# Side-chain swaps in a nanobody against a cupin type-2 domain-containing protein

The starting design is a 125-residue nanobody (VHH) that meets its target, a cupin type-2 domain-containing protein, with all three CDR loops.

Target: MKIIRSKSFTGDRAWAALDIANMNGITTRLHWTDQPYKWHVNDGEEVFVVLDGQVRMCYREEGVEKETLLEAGDIFYAAVGTEHVARPLGEARILVIETEGSV

Starting design: QVQLVETGGGLVQAGGSLRLSCAASGRTIEHYDVAWFRQAPGTEREFVALIDAPDYIKYADSVKGRFVISRDNDKNMAYLQMNSLKSEDTAIYYCGAGRHVDVLTYEKPSAYKYWGQGTQVTVSS

The two are predicted to dock like this:
Amino acid sequence: MKIIRSKSFTGDRAWAALDIANMNGITTRLHWTDQPYKWHVNDGEEVFVVLDGQVRMCYREEGVEKETLLEAGDIFYAAVGTEHVARPLGEARILVIETEGSV
Amino acid sequence: QVQLVETGGGLVQAGGSLRLSCAASGRTIEHYDVAWFRQAPGTEREFVALIDAPDYIKYADSVKGRFVISRDNDKNMAYLQMNSLKSEDTAIYYCGAGRHVDVLTYEKPSAYKYWGQGTQVTVSS
Repeated sequence: MKIIRSKSFTGDRAWAALDIANMNGITTRLHWTDQPYKWHVNDGEEVFVVLDGQVRMCYREEGVEKETLLEAGDIFYAAVGTEHVARPLGEARILVIETEGSV
Repeated sequence: QVQLVETGGGLVQAGGSLRLSCAASGRTIEHYDVAWFRQAPGTEREFVALIDAPDYIKYADSVKGRFVISRDNDKNMAYLQMNSLKSEDTAIYYCGAGRHVDVLTYEKPSAYKYWGQGTQVTVSS
């Protein structure tokens, strides 16, 4: 067993990943970042949980660009085909649960 | 599935240069972390360089300042420019790819799911 204290994790690069578990093909990872990622389209389902900090989530619905601020405790669910980009405000720590190898 | 094929290996004199290429197919590598490893006879695969999906780059100390990793997402290619080659750089070079490679284990071959078959680099004096 292991205990991971998410607020103590600081990566050496944006979106640095720490593996937590692989549960029958579902990966769980802790990310640290202080930089935005890039726009991408999910080819698998993703659950994105802000554990520390704030993330401006930008996404498109029916071709319309939208955004929302995710604070610690907020959850973003992305179905297959979701186009989005996460932009942290300062440092953020995020739990990502997704299908192994998906984008 | 991602398939990887390395090219560009060969025989080169010490002090010379080579450029290795890693061609990917099956999926775009834009959202993958790509690394080069090498293996000399009788040794384990040794980490050389990493370029992650956001384009952060790490080098092994032994190659820092001499090797340059890069990629071209439009061509689905990764590259290793090797300059100032030394006899100790002689090895089979492998391209590996993984998704969100762990910060503690990125220097281990087990962190990468997909591998090429390798290309031989031989540095003569």

Numbering is sequential along each chain and follows no antibody scheme. CDR1 lies against target Tyr37, Lys38, Asp43 and the C-terminal tail, while CDR2 touches target Arg13, Tyr37 and Lys38. CDR3 runs along the target strand from Ala16 to Asp19 and also reaches Arg29 and the tail.

All structures and binding effects here are computed predictions, not experimental results. Each design carries one swap and is compared with the baseline, the best design so far.

## D102R

Arginine replaces CDR3 Asp102, which touches target Leu18 and Asp19 and hydrogen-bonds to the Asp19 backbone despite their like charges. The swap is predicted to weaken binding greatly and is dropped. No reliable pose emerges; arginine may be too long for this site, however suitable its charge.

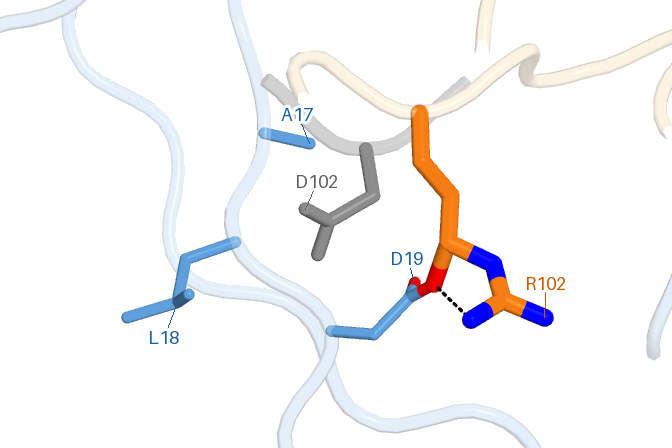
D102R near target Ala17, Leu18 and Asp19, with the old side chain gray, the new one orange and target residues blue. Here and below, any dashes link polar atoms that lie close in one sampled model; the description keeps to bonds found in a majority of the models.

## E30A

Glu30 in CDR1, which only grazes target Lys38, becomes alanine. Predicted binding weakens, so glutamate stays. The nanobody cannot be placed with confidence, but lost attraction to the lysine is a possible cause.

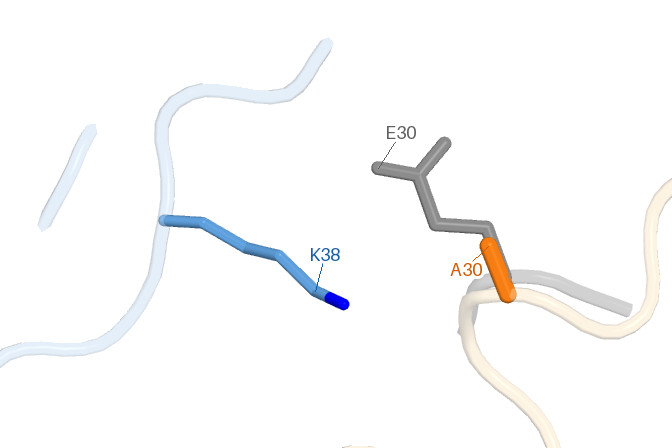
E30A beside target Lys38.

## E30L

The same Glu30, at the edge of target Lys38, becomes leucine. This design is predicted to bind far more weakly and is set aside. Its pose is also uncertain. Both nonpolar replacements remove a negative charge, which may matter more than the slight contact suggests.

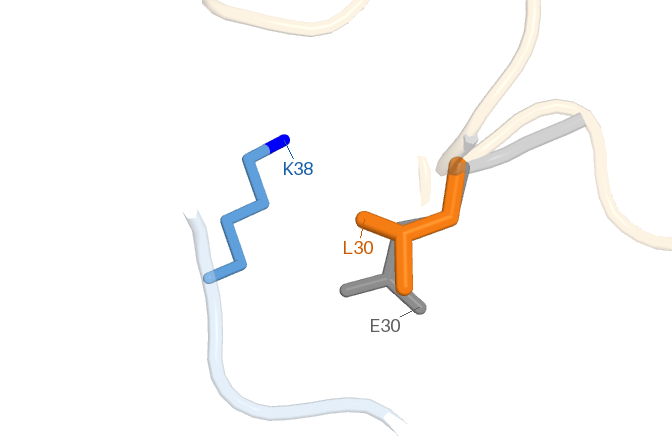
E30L beside target Lys38.

## R99V

Valine replaces CDR3 Arg99, which forms a salt bridge with target Glu98, hydrogen-bonds with Arg29 and Ser102, and rests against the target's Gly101 and Val103. A large weakening of binding is predicted, and arginine is retained. No dependable pose results. A short nonpolar side chain probably cannot reproduce arginine's reach or polar contacts.

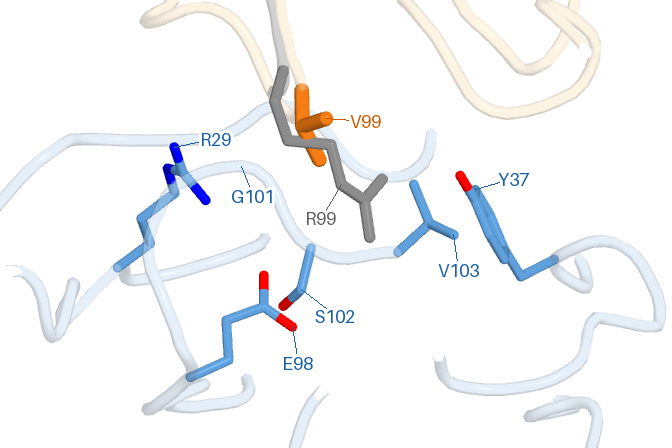
R99V among target Arg29, Tyr37, Glu98 and Gly101 to Val103.

## Y32N

CDR1 Tyr32, hydrogen-bonded to the backbone of target Gly101, becomes asparagine. The swap is predicted to weaken binding and is not kept. Asn32 makes no lasting target contact, probably because it is too short, and binder Asp102 loses its packing against target Leu18.

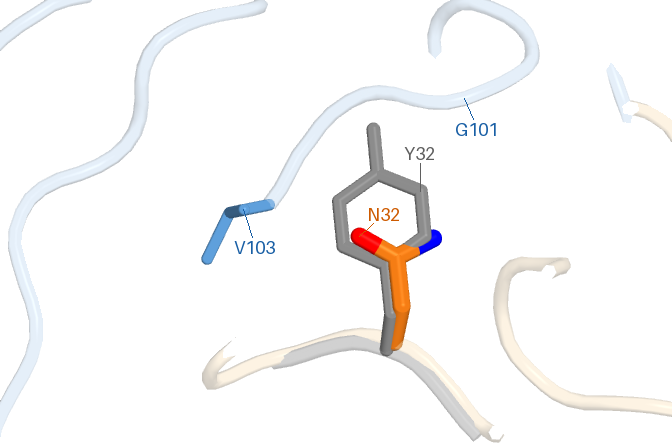
Y32N near target Gly101 and Val103.

## D102L

Leucine takes the place of binder Asp102, which contacts target Leu18 and Asp19. Modelled binding weakens sharply, leaving the baseline unchanged. The pose is unresolved, though leucine's inability to form side-chain hydrogen bonds suggests that a polar group matters here.

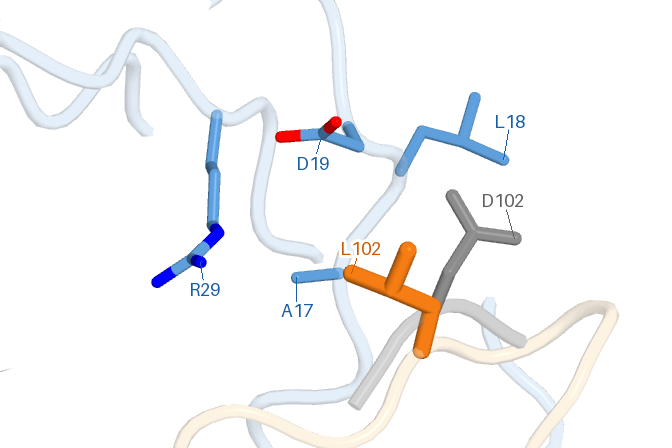
D102L with target Ala17, Leu18, Asp19 and Arg29.

## G98Y

CDR3 Gly98, which has no persistent target contact, becomes tyrosine. The swap is predicted to strengthen binding, and this design becomes the baseline. Tyr98 lies against target Glu100 and hydrogen-bonds to it. Binder Tyr32 gains packing against target Gly101, while binder Arg99, Val101 and Asp102 lose some contacts. The benefit could come from the new contacts or simply from replacing a flexible glycine.

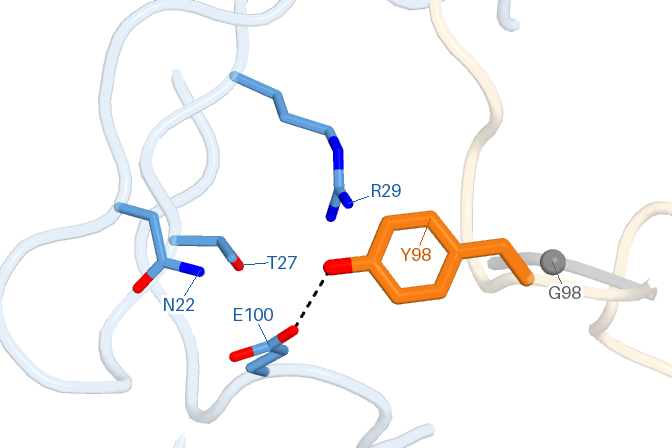
G98Y near target Asn22, Thr27, Arg29 and Glu100.

## R27Q

Glutamine replaces CDR1 Arg27, which forms a salt bridge with target Asp43 and, in the starting design, a hydrogen bond to the Gly101 backbone. Binding is predicted to weaken greatly, so arginine remains. No trustworthy pose is found, but neutral glutamine cannot keep the salt bridge, which may anchor this loop.

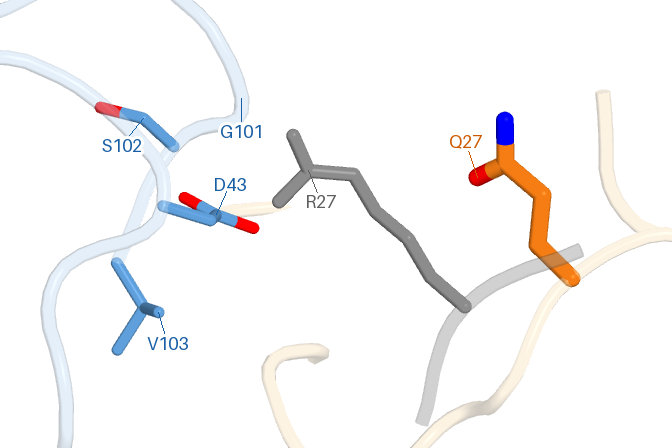
R27Q near target Asp43 and Gly101 to Val103.

## P54L

CDR2 Pro54, resting on target Tyr37, becomes leucine. Predicted binding strengthens, and the swap joins G98Y in the baseline. Leu54 keeps the Tyr37 contact and also reaches target Trp15 and Lys38, probably covering this largely aromatic patch more fully.

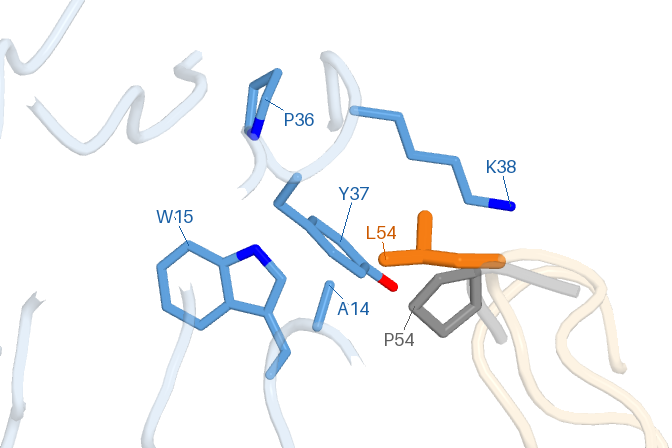
P54L with target Ala14, Trp15 and Pro36 to Lys38.

## K58H

Histidine replaces CDR2 Lys58, the salt-bridge partner of target Asp12. Predicted binding is about the same, and lysine stays. His58 only brushes target Asp12 and Arg13, suggesting that the salt bridge contributes little.

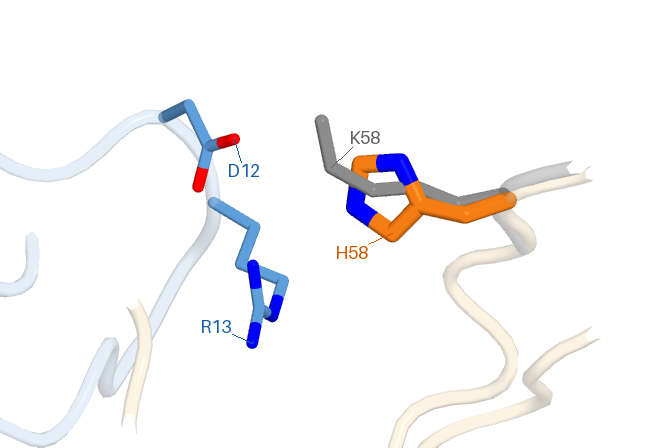
K58H beside target Asp12 and Arg13.

## Y56W

CDR2 Tyr56, which lies against target Arg13, becomes tryptophan. This swap is predicted to strengthen binding and is carried forward. Trp56 covers target Asp12 as well as Arg13, and binder Val103 gains contact with target Leu18. The broader ring plausibly offers the Arg13 loop more surface to rest on.

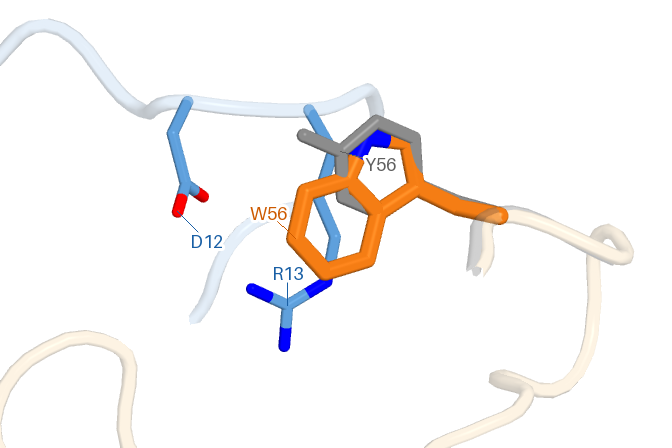
Y56W beside target Asp12 and Arg13.

## L54Y

Tyrosine replaces binder Leu54, which touches target Trp15, Tyr37 and Lys38. The prediction is much weaker binding, so leucine is kept. Tyr54 holds those contacts and adds target Ala14, but target Tyr37 trades binder His31 for binder His100, and binder Trp56 loses target Asp12. The bulky ring appears to displace its neighbors.

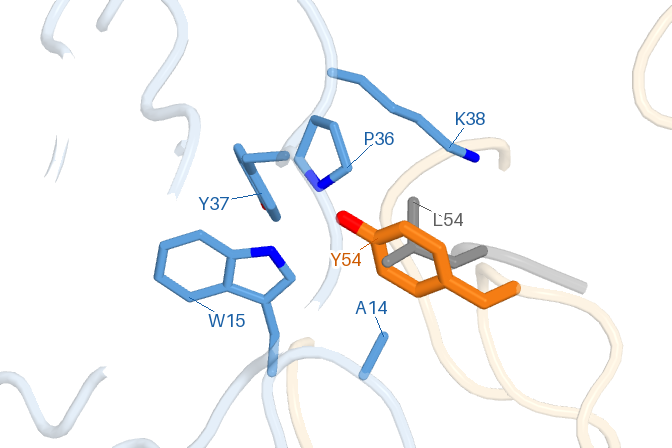
L54Y with target Ala14, Trp15 and Pro36 to Lys38.

## D102N

Binder Asp102, still touching target Asp19 and bonded to its backbone, becomes asparagine. Little change in binding is predicted, and the baseline stands. Asn102 stays against Asp19 without the hydrogen bond. Relief of charge repulsion may offset that loss.

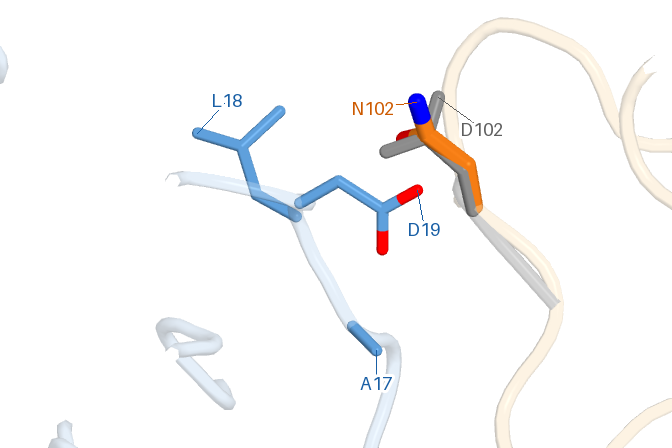
D102N near target Ala17, Leu18 and Asp19.

## L54V

Binder Leu54, spanning target Trp15, Tyr37 and Lys38, becomes valine. The swap is predicted to weaken binding and is discarded. Val54 touches only Tyr37, as proline does, and binder Trp56 loses target Asp12. Valine seems too short to span the patch.

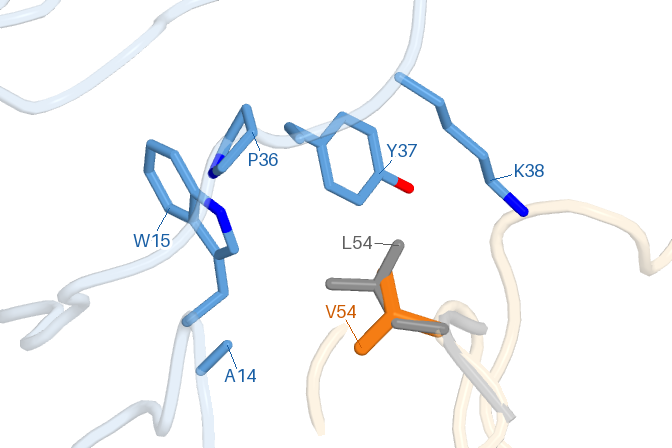
L54V with target Ala14, Trp15 and Pro36 to Lys38.

## D102L on the updated baseline

Leucine again replaces binder Asp102 at target Asp19, now alongside Tyr98, Leu54 and Trp56 in the nanobody. Computed binding weakens greatly, and aspartate stays. Leu102 contacts target Ala17 and Leu18 instead. Binder His100 shifts its packing from target Arg29 to Trp15 and Tyr37, binder Asp33 gains a salt bridge with target Arg13, and binder Trp56 and Arg99 lose contacts. A nonpolar residue here may pull CDR3 out of position.

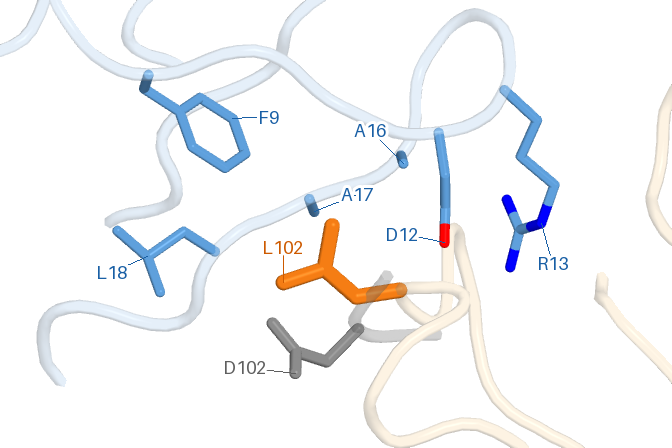
D102L, with the old binder laid onto the new pose, near target Phe9, Asp12, Arg13 and Ala16 to Leu18.

## Y98S

Serine replaces binder Tyr98, which packs against and hydrogen-bonds to target Glu100. Binding is predicted to stay about level, and tyrosine is retained. Ser98 has no stable target contact; binder Arg99 loses a hydrogen bond to target Tyr37, and binder Val103 loses contact with target Ala16. The earlier gain may therefore owe more to replacing glycine than to touching Glu100.

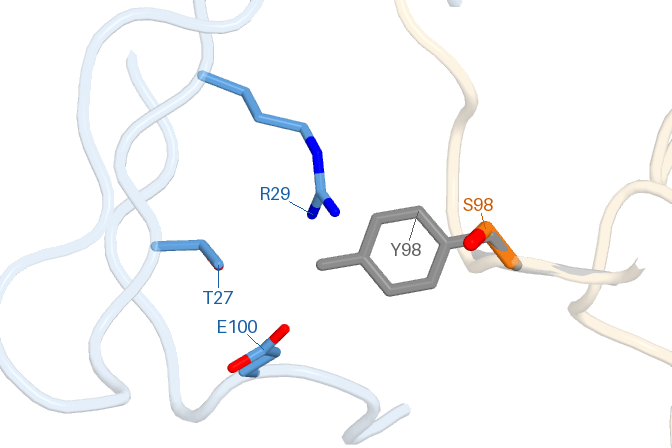
Y98S near target Thr27, Arg29 and Glu100.

## E30D

Binder Glu30, whose backbone now hydrogen-bonds to target Lys38, becomes aspartate. Predicted binding is essentially unchanged, so the swap is not adopted. Asp30 keeps that bond and the negative charge, suggesting that charge matters more here than length.

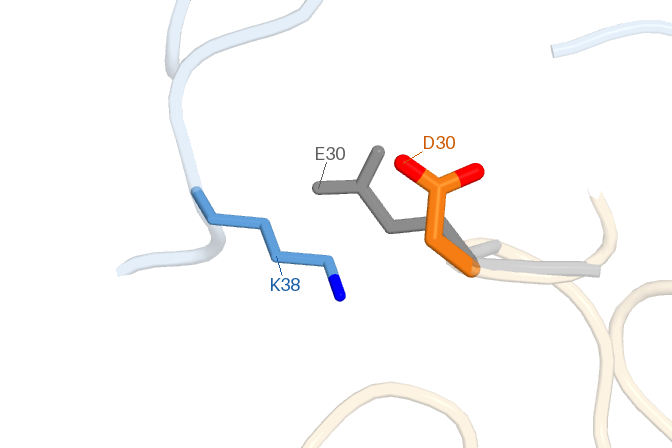
E30D beside target Lys38.

## The design with G98Y, P54L and Y56W

The best design carries G98Y, P54L and Y56W. It has a confidently modelled interface and is predicted to bind far more strongly than the starting design.

Final design: QVQLVETGGGLVQAGGSLRLSCAASGRTIEHYDVAWFRQAPGTEREFVALIDALDWIKYADSVKGRFVISRDNDKNMAYLQMNSLKSEDTAIYYCGAYRHVDVLTYEKPSAYKYWGQGTQVTVSS

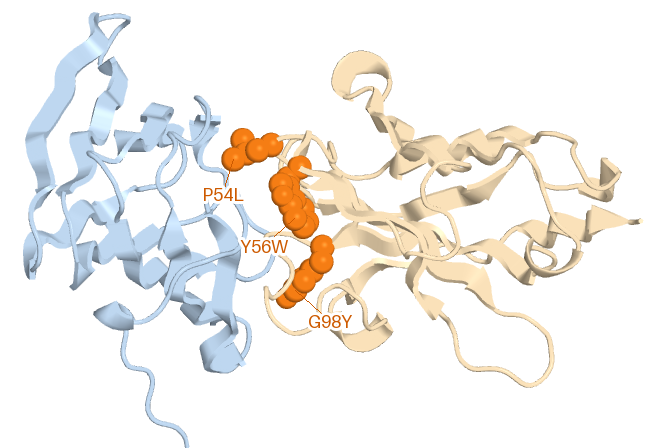
The whole final complex, with the target pale blue, the binder pale orange and the side chains changed by G98Y, P54L and Y56W as orange spheres.

The predictions favor a binder that keeps its long polar anchors: Arg27 at target Asp43, and Tyr32 and Arg99 at the target's tail. They also favor an acidic residue at binder position 30, near target Lys38, and a small polar one, aspartate or asparagine, at 102. Binder His31, Asp52, His100 and Val103 contribute contacts too, but no swap tests them.

In CDR2, the predictions prefer a medium-sized hydrophobic leucine at 54, against target Trp15 and Tyr37, and a broad tryptophan ring at 56, against target Asp12 and Arg13. Binder position 58 accepts lysine or histidine, and 98 accepts tyrosine or serine in place of glycine. The changes they disfavor are shortening the anchors, making position 30 nonpolar, placing arginine or leucine at 102, and underfilling or overfilling the site at 54.